# Fitting a minibinder to a Wolbachia tetratricopeptide repeat protein

A phenylalanine sits among the helices of this binding site, with other nonpolar side chains nearby and polar and charged ones around them. It belongs to the target, a tetratricopeptide repeat protein from an unclassified Wolbachia.

The target sequence is: MFERVSPVFEKHYGSGHIQVAKLLVSHGGTHGDLGDHKEKKELLEQAFPIFEEHYGPDHPEVAKLLADLCEVYGTLGDHKKQQESFARAVSIFKEHQSPNHF

The starting minibinder, 85 residues long, is: MDLEELAEELEEALEALDNGKYKKEDKEYVQPILDKLEKFAKSLNFEEDEDEKESEVEILTLLNKLLKKIMDYLEKLEEKEEKQQ

Computed backbone of the complex, before any changes:
């Protein structure tokens, strides 16, 4: 269902466009709601490098996606990636909230 | 590091934020907690497959859930303050 929308956007924008990445995140959320955590992980992992390129590696939107990845890695038992995603998400968010924004 | 105390601090902060007890300037209260979260995350070593690591995984899962709630709340608070200017 949502997969039909993704091919149309890829044709118009290309597979590396941020709008395609946002659809991947939304599609992953739907799979997560259905208990399909492996598909959610794969979709969020596909979106992540596009988010980094568009927003930059230290942007709050990247931190939010990292927190979503942390959750799915924990569910799937990939605790090394769970820890790595959490640590990076905290680091980005902490810097965003700092009174001394560099 | 007392991880149960850290989780309690986060839960208390979230309750205060949810009840409207914290203002924008009170988010400085959250920053020391974020420092502790970062130190905790960097101290973890999952290269060992021991049962002791399962309790750290459980607390990490809880802390990430709380972090997502704080992220969402503070974004909404910032948006409200921008509109009121």
């Amino acid at each position: 269902m949502f997969e039909r929308v993704s091919p149309v956007f890829e044709k118009h924008y290309g597979s590396g466009h941020i709008q395609v990445a946002k659809l991947l995140v939304s599609h992953g959320g739907t799979h997560g709601d259905l208990g399909d955590h492996k598909e959610k992980k794969e979709l969020l992992e596909q979106a992540f490098p596009i988010f980094e390129e568009h927003y930059g590696p230290d942007h709050p939107e990247v931190a939010k996606l990292l927190a979503d990845l942390c959750e799915v890695y924990g569910t799937l038992g990939d605790h090394k990636k769970q820890q790595e995603s959490f640590a990076r998400a905290v680091s980005i968010f902490k810097e965003h909230q700092s009174p001394n924004h560099f | 590091m007392d991880l149960e105390e850290l989780a309690e601090e986060l839960e208390e902060a979230l309750e205060a934020l949810d009840n409207g007890k914290y203002k924008k300037e009170d988010k400085e209260y959250v920053q020391p907690i974020l420092d502790k979260l970062e130190k905790f995350a960097k101290s973890l070593n999952f290269e060992e497959d021991e049962d002791e690591k399962e309790s750290e995984v459980e607390i990490l899962t809880l802390l990430n859930k709380l972090l997502k709630k704080i992220m969402d709340y503070l974004e909404k608070l910032e948006e409200k303050e921008e509109k009121q200017q």

All structures and binding effects here are computed, not measured, and may be mistaken. Each mutant changes the binder and is compared with the template, the best design so far.

## 1. L10A

Binder L10, in helix 1, has no lasting contact with the target. Would you call L10A a gain or a loss for binding?

A gain, the prediction says. Alanine also stays clear of the target, so the contacts do not explain it. L10A enters the template.

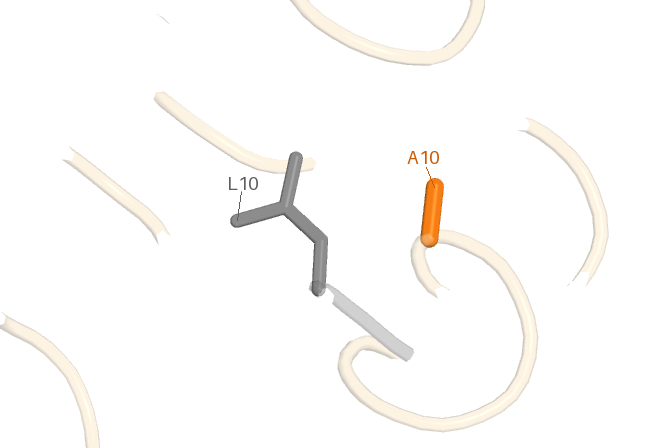
L10A, with the old side chain gray and the new one orange; target residues, blue in close-ups, are too distant to appear. Here and below, any dashes link polar atoms that lie close in one sampled model; the text follows the consensus of the predictions, so the two can differ.

## 2. N64F and K68L

In helix 3, binder N64 hydrogen-bonds to the target's A67 backbone and rests against its C70 and F86. Binder K68 touches target A67 and forms salt bridges with D68 and E71. If N64F and K68L were the only differences, would binding stay the same?

No, it is predicted to fall sharply. The phenylalanine meets target A67, C70 and E71, while the leucine only grazes A67. Losing the hydrogen bond and salt bridges probably hurts, though neither change is tested alone. The template stands.

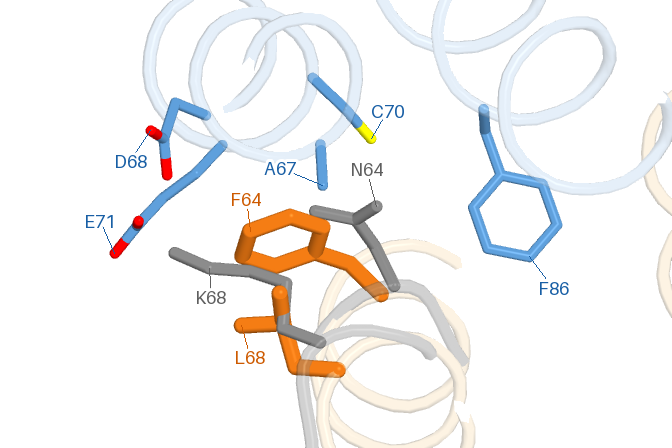
N64F and K68L beside target A67, D68, C70, E71 and F86.

## 3. E48S

Binder E48 lies in a loop, without a settled target contact. Would E48S bind more weakly than the template, or more strongly?

Probably neither; the two are predicted to be roughly equal. Serine finds no partner either, suggesting that this charge matters little. The template keeps E48.

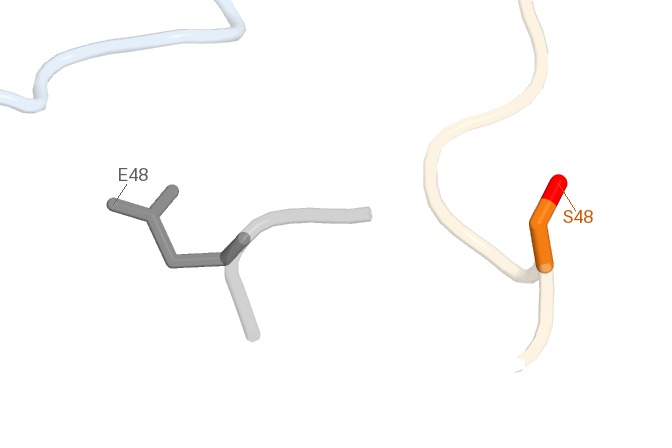
E48S, with the old binder laid onto the new pose and no target residue in range.

## 4. L37W

Binder L37, in helix 2, leans on target F86 and V90. True or false: L37W costs some binding.

False; predicted binding is about the same. Tryptophan keeps F86 but leaves V90. Binder L34 takes up target V90 as binder E38 releases it, and hydrogen bonds appear from binder Q31 to the target's K94 backbone and from E38 to target S91. These shifts may cancel out. L37 stays.

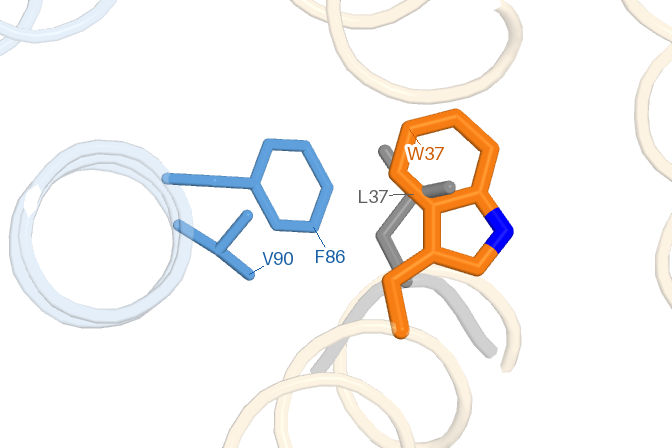
L37W with target F86 and V90.

## 5. L60P

Binder L60, in helix 3, nestles against target Q82, Q83 and F86. Is L60P a gain or a loss, in your view?

A large predicted loss. Proline touches target H79 and has a backbone hydrogen bond to Q82, but leaves Q83 and F86. Binder E38, V57 and T61 lose their respective contacts with target V90, H79 and Q82. Proline likely distorts the helix and fills leucine's space poorly. The template is unchanged.

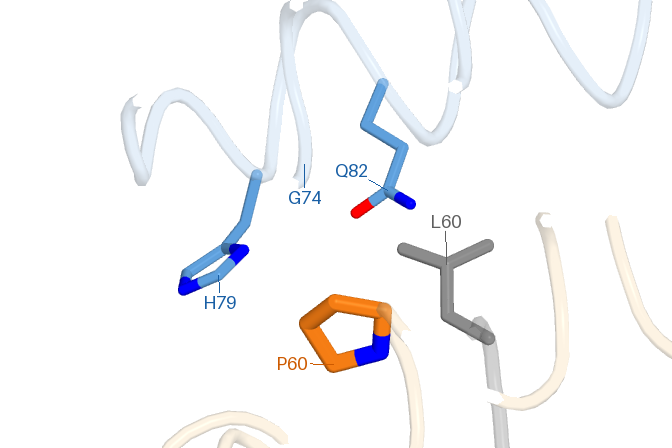
L60P near target G74, H79 and Q82, with the old binder laid onto the new pose.

## 6. F46K and L67Y

Binder loop residue F46 lies against target H79 and Q83, and binder L67, in helix 3, covers target F86, A89 and V90. With only F46K and L67Y changed, would binding hold steady?

No, modelled binding drops steeply. Lysine makes no stable contact. Tyrosine reaches target A67, A89, V90 and F93 and hydrogen-bonds to the A89 backbone, but abandons F86. Binder E38 and L74 also slip from target V90 and Q97. Either change could be responsible, and neither is kept.

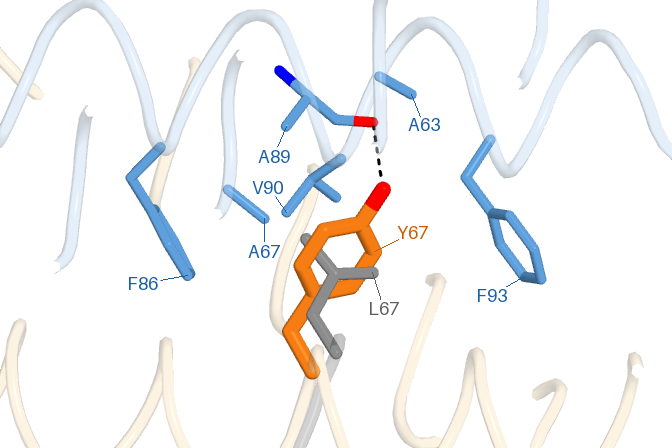
L67Y among target A67, F86, A89, V90 and F93.

## 7. L60F

The template's L60 contacts target Q82, Q83 and F86. Would L60F bind more weakly or more strongly?

More weakly, by prediction. The ring touches the same residues, and binder E78 gains a hydrogen bond to target H96, but binder T61 loses its bond to target Q82. A flat ring may fit here less well than branched leucine, which stays.

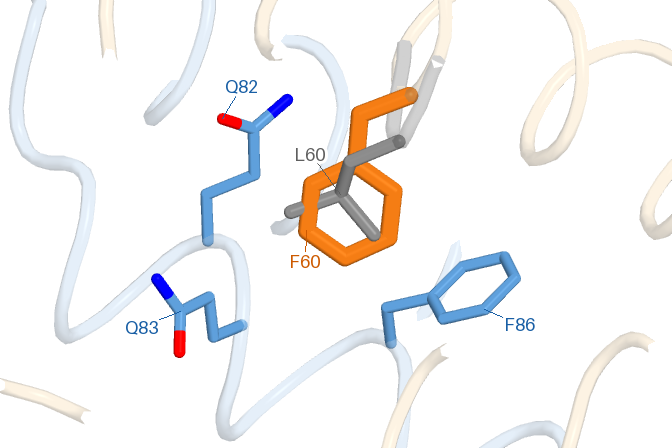
L60F against target Q82, Q83 and F86.

## 8. L60Y

L60Y replaces that same leucine, beside target Q82, Q83 and F86, with tyrosine. True or false: this costs binding.

True, predicted binding declines. The contact partners are unchanged and offer no explanation, although a second aromatic setback points to shape. The template retains L60.

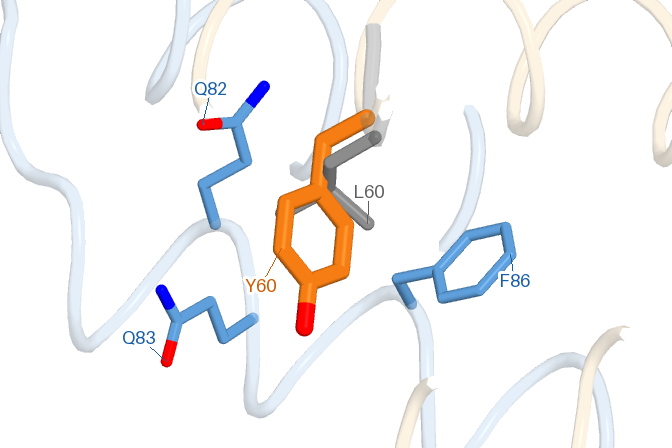
L60Y against target Q82, Q83 and F86.

## 9. E78Q

Binder E78, late in helix 3, just brushes target H96 and Q97. Do you expect a gain or a loss from E78Q?

Seemingly a gain, as computed. Glutamine has no persistent target contact, so the contacts give no clear reason; removing a negative charge may help indirectly. E78Q joins L10A in the template.

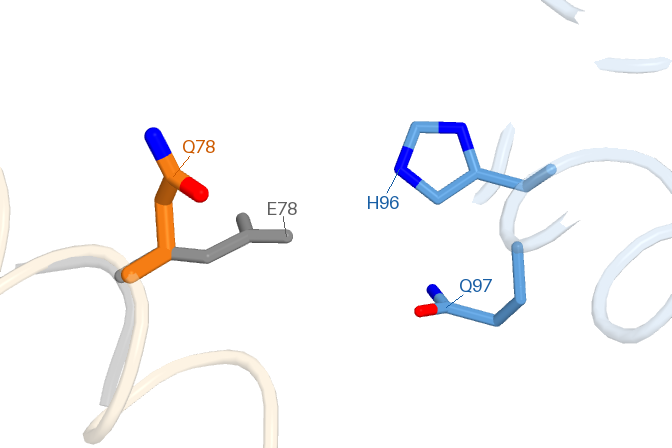
E78Q near target H96 and Q97.

## 10. F46Y

Binder F46 reaches from its loop to target H79 and Q83. If F46Y were the only difference, would binding remain the same?

No, it is predicted to decrease greatly. Tyrosine adds only a hydroxyl, yet like lysine earlier it loses its hold on the target. This spot seems to disfavor a polar tip. F46 remains.

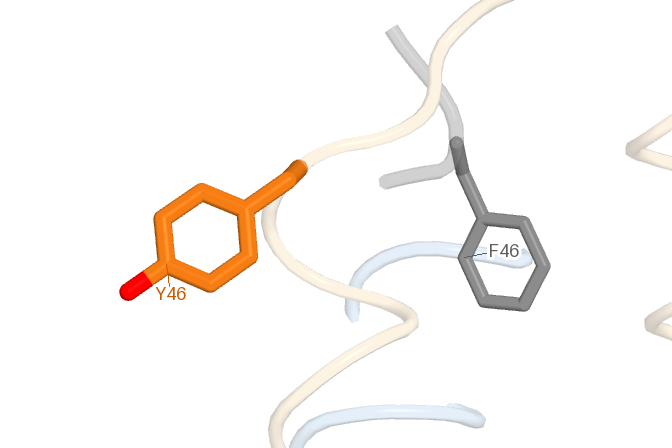
F46Y, with the old binder laid onto the new pose and no target residue near enough to draw.

## 11. I70V

Binder I70, in helix 3, only skims target F93 in the template. Would I70V make binding weaker or stronger?

Much weaker, the prediction suggests. Valine skims F93 too, while binder F46 loses target H79. The local contacts do not account for so large an effect; perhaps isoleucine supports the binder's own packing. I70 is kept.

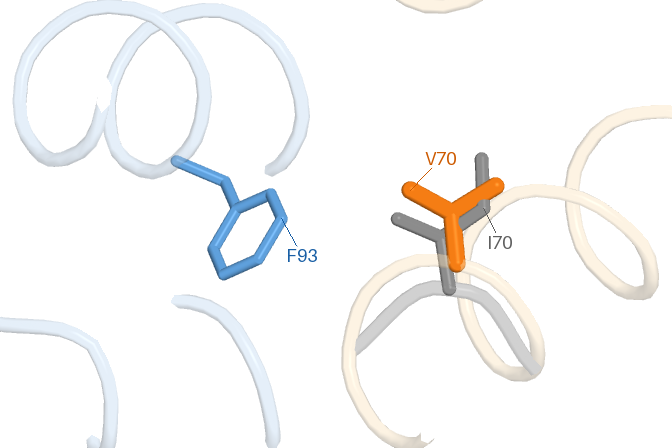
I70V beside target F93.

## 12. D35K and L63S

Binder D35, in helix 2, forms a salt bridge with target K94, and binder L63, in helix 3, touches target F86. True or false: D35K with L63S sacrifices some binding.

False; predicted binding improves. Lysine merely grazes target K94, and serine still meets F86. Binder Q31 gains a hydrogen bond to the target's Q97 backbone and binder E38 gains one to target S91, though binder L37 leaves target V90. The new bonds may outweigh the lost bridge, but neither change can be credited alone. Both enter the template.

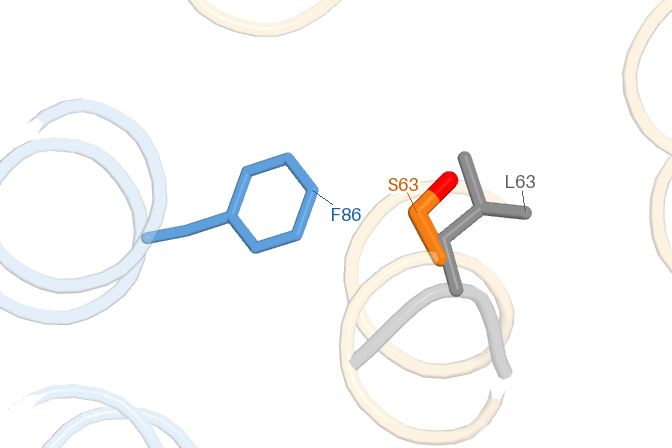
L63S beside target F86.

## 13. E38S and E75W

Binder E38, in helix 2, lies along target V90, S91 and K94, hydrogen-bonding to S91 and pairing with K94's charge. Binder E75, in helix 3, forms a salt bridge with target K64. Would you judge E38S with E75W a gain or a loss?

A heavy predicted loss. Serine scarcely reaches target V90 and K94, while tryptophan rests on target P60 and K64. Binder Q31 and L74 both lose contacts with target Q97. The new packing apparently cannot replace the salt bridges, though each change's share is unknown. Neither is carried forward.

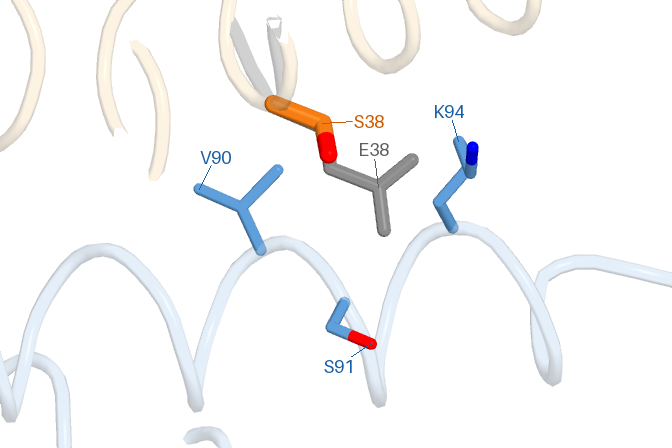
E38S with target V90, S91 and K94.

## 14. L74Q

Binder L74, in helix 3, sits against target F93 and Q97. Would binding be unchanged with L74Q alone?

No, computed binding is far weaker. Glutamine keeps F93 but loses Q97, even as binder I70 settles against target F93. A polar amide probably covers this patch less well than leucine. The template keeps L74.

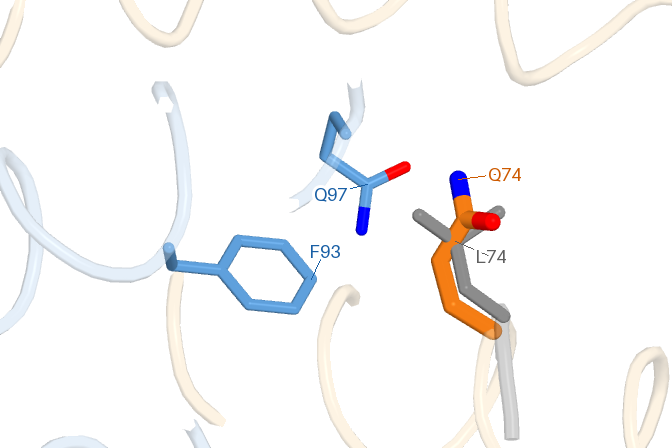
L74Q with target F93 and Q97.

## 15. N64T

Binder N64 hydrogen-bonds to the target's A67 backbone and touches its C70 and F86. Would N64T bind more weakly or more strongly?

Far more weakly, as modelled. Threonine meets target C70 and E71 but, like phenylalanine before it, loses F86 and the backbone bond. Binder Q31 and E38 also lose hydrogen bonds, and a new salt bridge from binder E47 to target K80 does not make up the difference. Asparagine's amide likely has the geometry to reach that backbone. N64 stays.

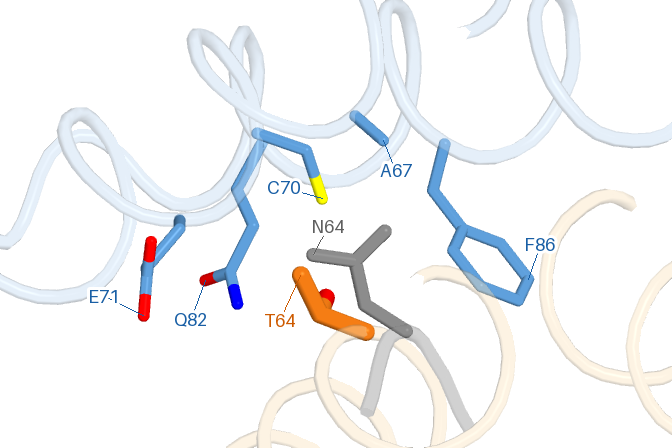
N64T among target A67, C70, E71, Q82 and F86.

## 16. E38H

Binder E38 touches target V90, hydrogen-bonds to S91 and forms a salt bridge with K94. True or false: E38H gives up some binding.

True, and the predicted loss is large. Histidine touches the same residues without the hydrogen bond or salt bridge, and binder Q31 and L34 lose target Q97 and K94, respectively. As with serine, the missing carboxylate is a plausible cause. E38 is retained.

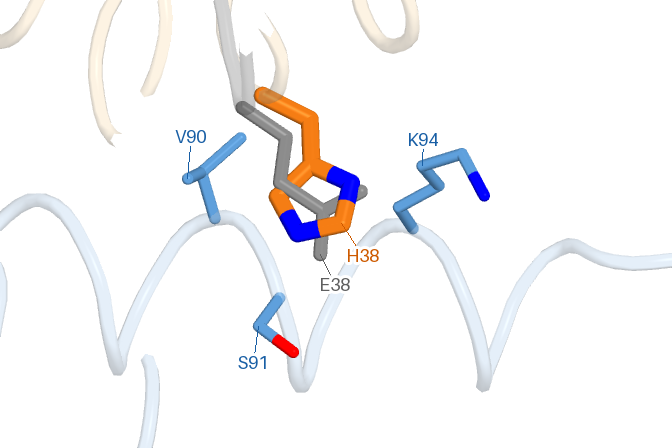
E38H with target V90, S91 and K94.

## 17. L60D

Binder L60 rests on target Q82, Q83 and F86. Is L60D a gain or a loss, would you say?

A severe predicted loss. The mutant has no reliably modelled position on the target, so its contacts cannot be described. A short, charged side chain probably suits this space poorly. The template stands.

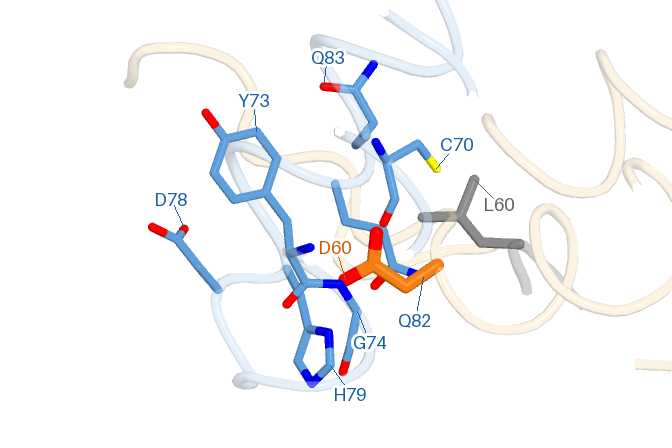
L60D laid onto the earlier design's pose, near target residues including H79, Q82 and Q83.

## What the target wants

The best design carries L10A, D35K, L63S and E78Q. It is predicted to bind far better than the start, with a confidently modelled interface.

Its sequence is: MDLEELAEEAEEALEALDNGKYKKEDKEYVQPILKKLEKFAKSLNFEEDEDEKESEVEILTLSNKLLKKIMDYLEKLQEKEEKQQ

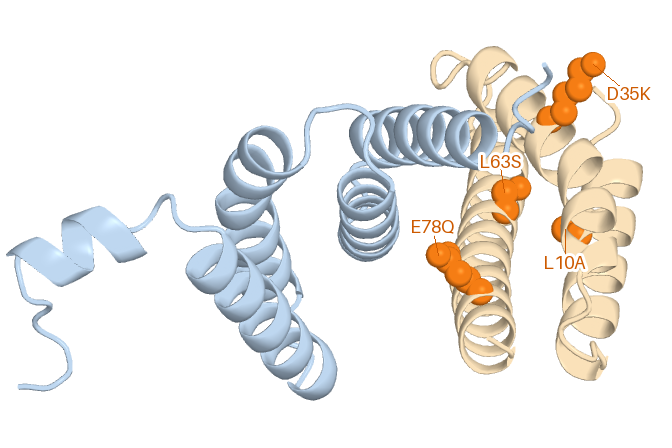
The final complex, with the target pale blue, the binder pale orange and side chains that differ from the start as orange spheres.

The predictions favor a largely nonpolar face over target F86, V90 and F93, built from binder L34, L37, A41, L60, L67, M71 and L74. On the binder, they prefer leucine at 60 to rings, proline or aspartate, along with phenylalanine at 46, isoleucine at 70 and leucine at 74. Position 37 tolerates tryptophan, and 63 accepts serine, at least alongside D35K.

Around that face, they favor specific polar partners: binder E38 for target S91 and K94, and binder N64 for the target's A67 backbone. The salt bridges from binder K68 to target D68 and E71, and from binder E75 to target K64, also look worth keeping, though those residues change only in double mutants.

The predictions discourage trading these polar links for bulk, or adding polarity at binder positions 46, 60 and 74. The modelled gains come with no new contact from the changed side chains themselves, so positions at the rim and away from the interface also deserve attention.